Researcher: The target is a GYD domain-containing protein from Pseudomonadota, possibly just one domain of it. Its sequence is: MPLYLHQWRYKDEQIRQMLENEESSDRADVVRTAIEAFGGTLHGFYYAFGDCDGVAISEFPDETTALSCVMLIYGQGRIQTVRTSTLFTQQATLAAMRQAQDVLHPPQAGSHPSP

The starting design, a 94-residue minibinder, is: SSIDLFLRAAKIFASRIFKNSNPDDKLELMEIAEMALKIVKFLATDPEQQELIDEAMGILSDLISKADGGEEVSEEELQELKEVAEEMVERDQN

Backbone model:
């Protein structure tokens, strides 16, 4: 299933509210609940407080579902900006490199082609 | 389907809103759930399903209004929302 990296910045008001209501807050649970509701999995949730405020890694059944989840969360008006990028595993990347090499240098007849 | 996915979402949100102890997190979960139900209502064509969606949205609207007013979220209304969401899922699968 596709993996995504999400990087966001909160609106200033949202940060203020989080400071005022920090007791028992579990923002990872809110994000996980939304992702799970869309058939996805939350693999990581971290605060960064640099170029962005938060970072999450998600897994969804497809890109349309992932985008729908992002749009609903963003539409709450708590987030100033969000960037979502597709992630590739090392294994998938190596497989793609091999396919590219096969296009550039096609196997000869009688070779052992990729399975 | 898209409708089936959003209906399951409503059930999950109702269960998680009840167990969440942070009022701002609860409010955010309720607002996300309300937006998801609006999408489901737009897509739904079955009159009985539309009736259940309207019931769930009414419960959510009341819960959000109370939370914005500083009231505790009603456990009874959350249970009602969960039951309506479960019925929506069952009906959609039949």
């Amino acid at each position: 299933m596709p993996l995504y990296l999400h990087q966001w910045r909160y609106k200033d008001e949202q940060i203020r509210q989080m400071l005022e209501n920090e007791e028992s807050s579990d923002r990872a649970d809110v994000v996980r609940t939304a992702i799970e509701a869309f058939g996805g999995t939350l693999h990581g949730f971290y605060y960064a407080f640099g170029d962005c405020d938060g970072v999450a890694i998600s897994e969804f059944p497809d890109e349309t579902t992932a985008l729908s989840c992002v749009m609903l969360i963003y539409g709450q008006g708590r987030i100033q900006t969000v960037r979502t990028s597709t992630l590739f595993t090392q294994q998938a990347t190596l497989a793609a490199m091999r396919q590219a090499q096969d296009v550039l240098h096609p196997p000869q007849a009688g070779s052992h082609p990729s399975p | 389907s898209s409708i089936d996915l959003f209906l399951r979402a409503a059930k999950i949100f109702a269960s998680r809103i009840f167990k969440n102890s942070n009022p701002d997190d609860k409010l955010e979960l309720m607002e996300i759930a309300e937006m998801a139900l609006k999408i489901v209502k737009f897509l739904a064509t079955d009159p009985e399903q539309q009736e259940l969606i309207d019931e769930a949205m009414g419960i959510l609207s009341d819960l959000i209004s109370k939370a914005d007013g500083g009231e505790e979220v009603s456990e009874e209304e959350l249970q009602e929302l969960k039951e309506v969401a479960e019925e929506m899922v069952e009906r959609d699968q039949n």

Where does it sit?

Modeller: Its first two helices lie against the target's helical stretches R27 to F38 and T64 to Q76, beside loop residues E23 to D26 and R78. All structures and binding effects here come from computation, not measurement.

Researcher: What do R16Q in the binder's first helix and L27Y in its second do together?

Modeller: The design ranks lower than the start. R16 had a salt bridge to target E36 and a hydrogen bond to T33, while L27 only grazed target R78. The new pose is uncertain, and neither substitution can be singled out.

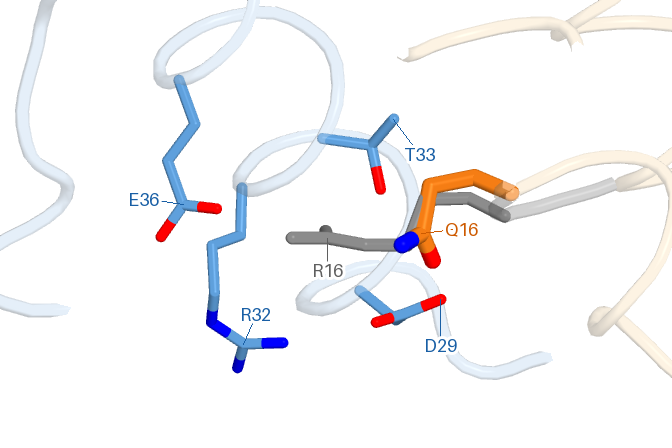
R16Q near target D29, R32, T33 and E36, with the old side chain gray, the new one orange and target residues blue. Dashes in these pictures mark polar contacts in a single prediction; the description keeps to bonds found in a majority of the models.

Researcher: And I12D in the first helix with E31L in the second?

Modeller: That pair is predicted to be very damaging. I12 rested on target A37, and E31 paired with target R78. Adding charge at a nonpolar contact or removing it from a salt bridge could each hurt, but no reliable pose emerges.

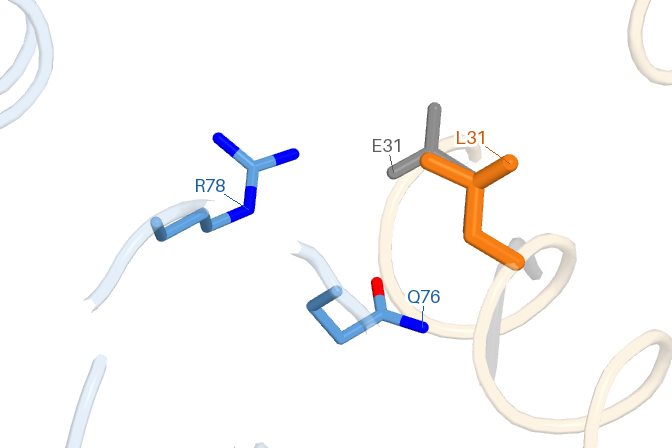
E31L beside target Q76 and R78.

Researcher: What about D25T, early in the second helix?

Modeller: It ranks higher and becomes the best design so far. Threonine keeps the hydrogen bond to the target's D26 backbone but gives up aspartate's contacts with target S25, R27 and V30. Binder N20 gains a hydrogen bond to target D29. A small neutral residue may suit the acidic neighbours, though the contacts don't clearly explain the gain.

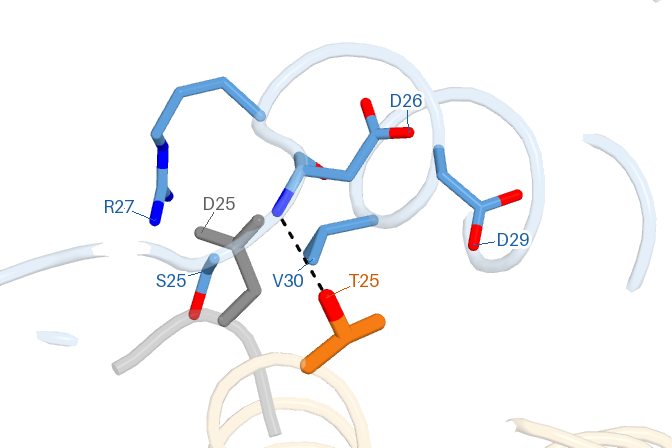
D25T among target S25, D26, R27, D29 and V30.

Researcher: Suppose that position changes again, with T25R?

Modeller: The design ranks far lower. Arginine forms a salt bridge with target D29 but comes close to the target's positive R27, and binder N20 loses its bond to D29. Repulsion and bulk probably outweigh the new pairing.

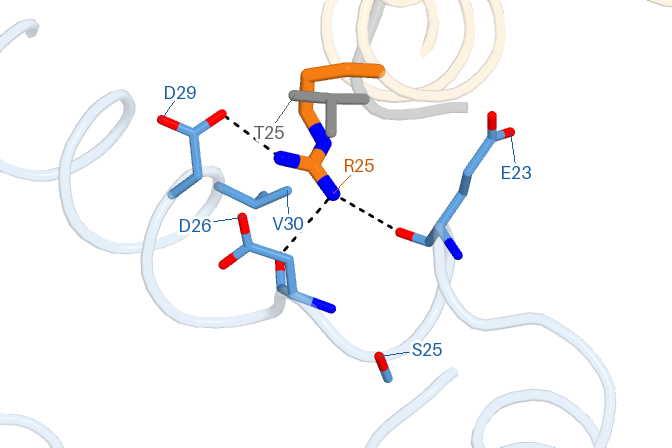
T25R with target E23, D26, D29 and V30.

Researcher: Back on the T25 design, how do L29Y and A36D fare in the second helix?

Modeller: Together they are predicted to be severely damaging. L29 lay against target V30 and T33, and A36 just reached target L72. A bulky ring or a charge beside leucine might disturb the fit, but the modelled pose is too uncertain to tell.

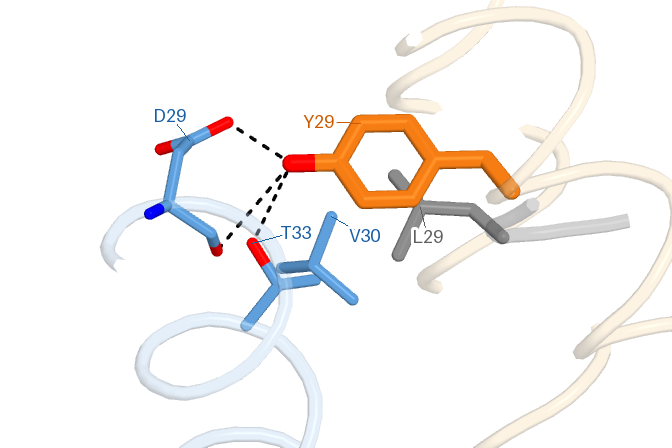
L29Y near target D29, V30 and T33.

Researcher: What happens with R16N plus E28M, in the second helix?

Modeller: This design also ranks much lower. N16 loses the salt bridge to target E36 and makes no lasting contact. M28 lies against target R27 and R78 but cannot form glutamate's salt bridges with them. Either loss could contribute.

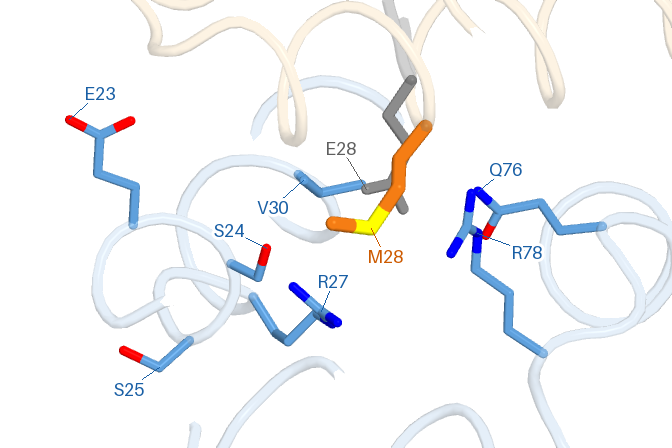
E28M among target S25, R27, V30, Q76 and R78.

Researcher: And R16Q by itself?

Modeller: It ranks below the best design so far. Glutamine still touches target T33, but a neutral side chain cannot form the salt bridge to E36, which probably accounts for the drop.

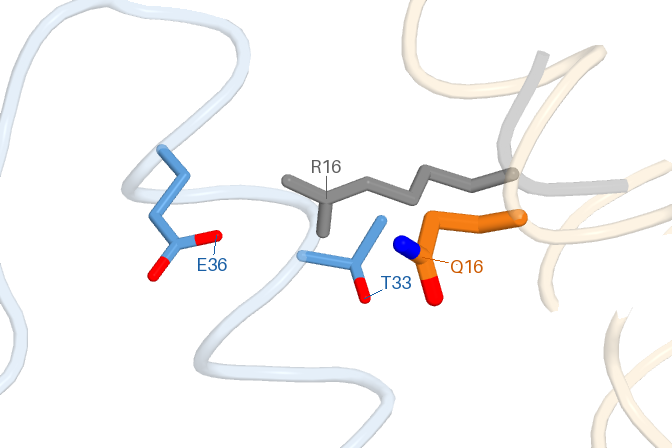
R16Q beside target T33 and E36.

Researcher: How about F6D, in the first helix?

Modeller: The substitution is predicted to be highly damaging. The phenylalanine ring sat against target F38 and L72, whereas aspartate hardly reaches F38. Binder M35 loses contact with L72 too. This nonpolar patch seems poorly served by a short, charged side chain.

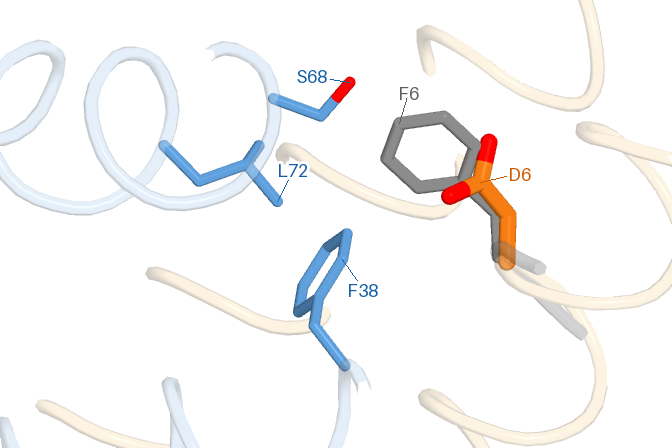
F6D near target F38, S68 and L72.

Researcher: What does E28A do?

Modeller: It lowers the ranking. Alanine still touches target V30, but the salt bridges to target R27 and R78 and the side-chain hydrogen bonds to S25 and Q76 disappear. That suggests the acid is useful between these arginines.

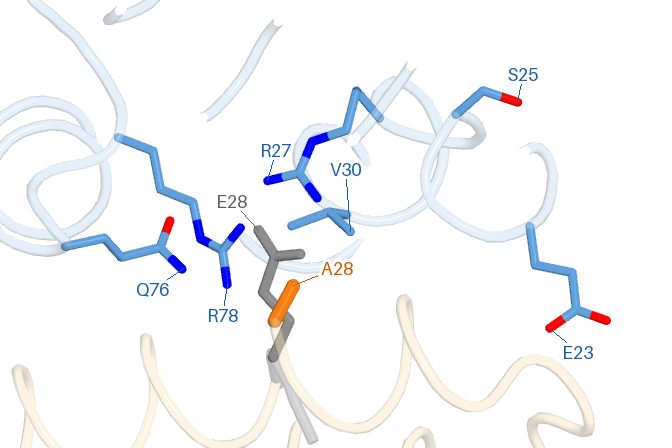
E28A with target S25, R27, V30, Q76 and R78.

Researcher: And R16S with D24Q, at the start of the second helix?

Modeller: The pair is predicted to be tolerated, ranking about level, and is not kept. S16 loses the pairing with target E36. Q24 gives up hydrogen bonds to target S24 and S25, while binder E31 gains one to target Q76. The contacts leave it unclear why these losses cost so little.

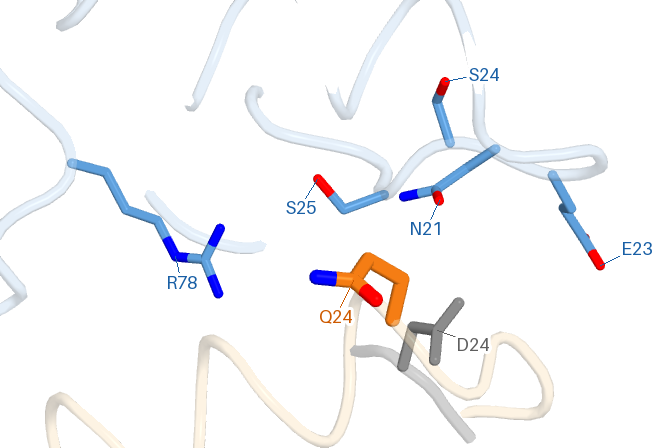
D24Q near target E23, S24 and S25.

Researcher: What about R16A alone?

Modeller: That design ranks lower. Alanine scarcely meets target T33 and loses E36. Arginine therefore seems helpful here, although the serine design suggests that its loss can be offset.

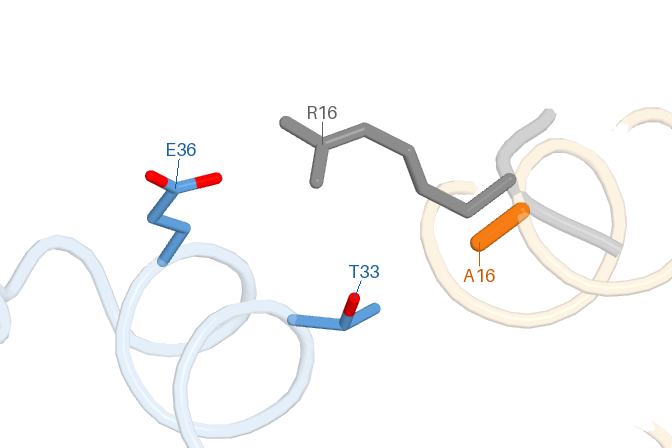
R16A beside target T33 and E36.

Researcher: How does N20K fare, in the loop between the two helices?

Modeller: It is predicted to be advantageous and gives the best design so far. Asparagine hydrogen-bonded to target D29. Lysine makes a salt bridge there and also hydrogen-bonds to target T33. Its reach and charge apparently outweigh the nearness of the target's positive R32.

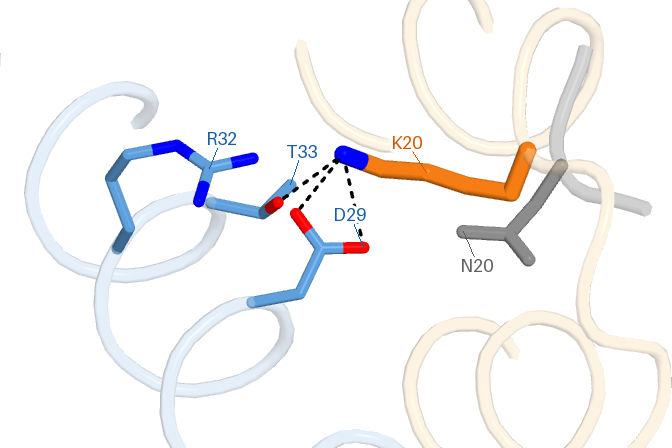
N20K with target D29, R32 and T33.

Researcher: On top of that, what do R8N and I12R do in the first helix?

Modeller: The design ranks higher, so both are carried forward. Position 8 only brushes target A37 before and after. R12 keeps isoleucine's contact with A37 and adds a hydrogen bond to its backbone, plausibly because arginine has a long nonpolar stem and a polar tip. Neither substitution appears alone, so the credit stays with the pair.

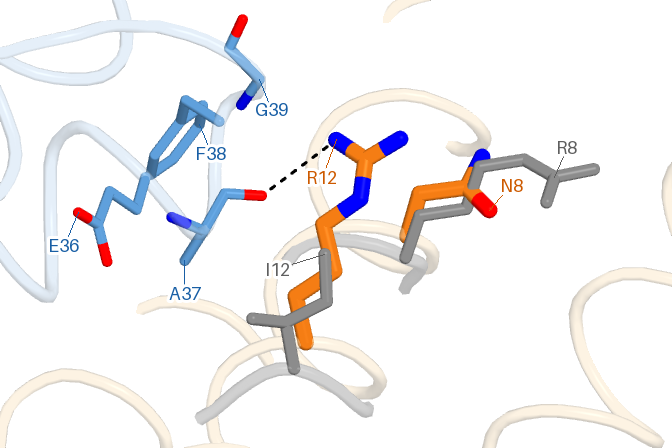
I12R and R8N near target E36, A37, F38 and G39.

Researcher: What about D24A with E28D?

Modeller: They are predicted to be damaging. A24 loses the hydrogen bond to target S24, while the shorter D28 still pairs with target R27 and R78. How the cost divides between them is unclear.

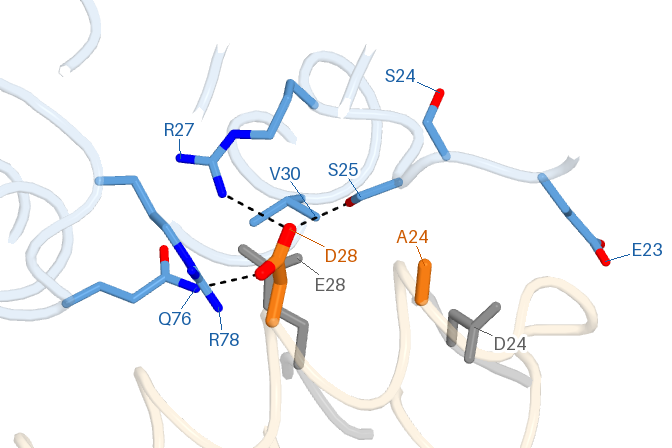
E28D and D24A with target S24, S25, R27, Q76 and R78.

Researcher: And F13D, in the first helix?

Modeller: The ranking falls sharply. F13 covered target A34 and A37, and the variant has no dependable pose. Those small nonpolar residues offer nothing to balance a charge, so they probably need the ring's hydrophobic surface.

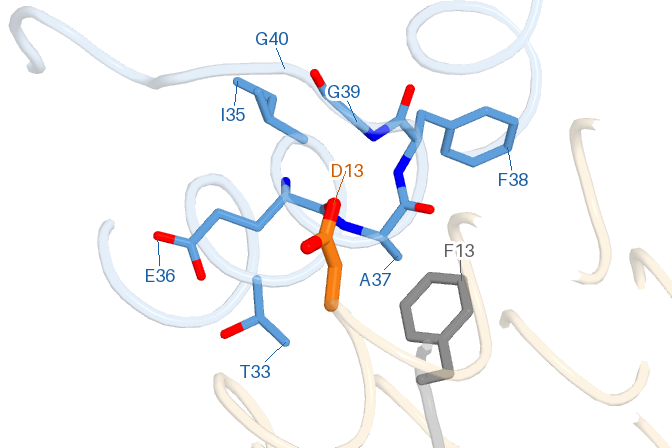
F13D laid onto the earlier design's pose, near target T33, E36, A37 and F38.

Researcher: What do S2L and L5I do, near the binder's N-terminus?

Modeller: This design ranks higher and is now the best so far. S2 had no persistent contact, whereas L2 lightly touches target T64 and S68. I5 stays on target F38 and trades T65 for T64. The pair may extend the nonpolar packing, though the changes in contact are modest.

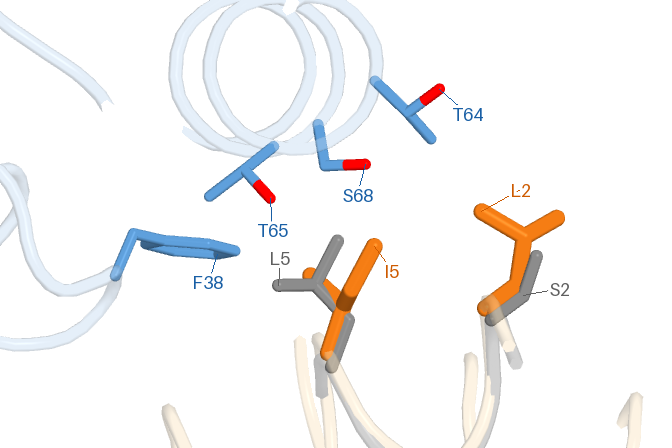
L5I and S2L near target F38, T64, T65 and S68.

Researcher: And E28D alone on that design?

Modeller: It is predicted to be damaging. Aspartate retains the salt bridges to target R27 and R78 and the hydrogen bonds to S25 and Q76, so the contacts don't explain the drop. Glutamate's extra length may allow better geometry.

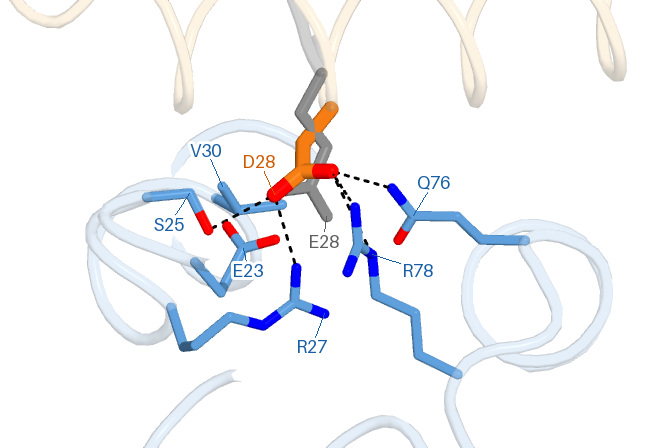
E28D among target S25, R27, V30, Q76 and R78.

Researcher: Which design is best overall?

Modeller: The one carrying S2L, L5I, R8N, I12R, N20K and D25T. It ranks far higher than the start, with a confidently predicted interface. Its sequence is: SLIDIFLNAAKRFASRIFKKSNPDTKLELMEIAEMALKIVKFLATDPEQQELIDEAMGILSDLISKADGGEEVSEEELQELKEVAEEMVERDQN

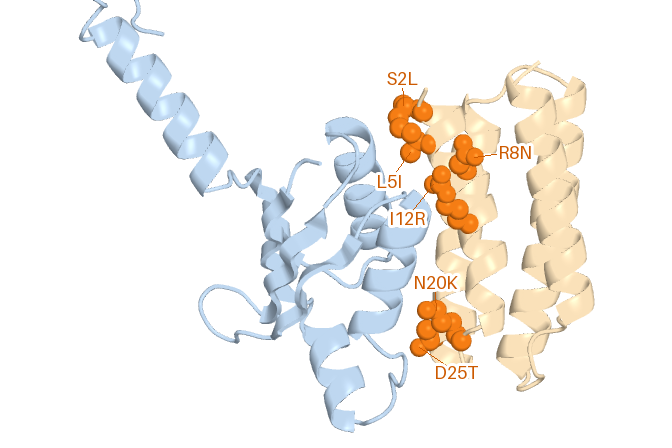
The whole final complex, with the target pale blue, the binder pale orange and side chains that differ from the start as orange spheres.

Researcher: What does this target want from a binder?

Modeller: The predictions favor a hydrophobic centre with matched charges around it. Binder F6 covers target F38 and L72, and F13 covers target A34 and A37. Binder I5, A9, L29, I32 and M35 supply further nonpolar packing.

Around them, the predictions favor binder K20 facing target D29, R16 facing target E36, and glutamate at 28 between target R27 and R78. Small, neutral threonine suits position 25. Binder R12 reaches the target's A37 backbone, though its benefit, like that of L2 and I5, shows only as part of a pair.

The substitutions to avoid, by these predictions, are aspartate in place of either phenylalanine, arginine at 25, glutamine or alanine at 16, and a shorter side chain at 28, even one that keeps the charge.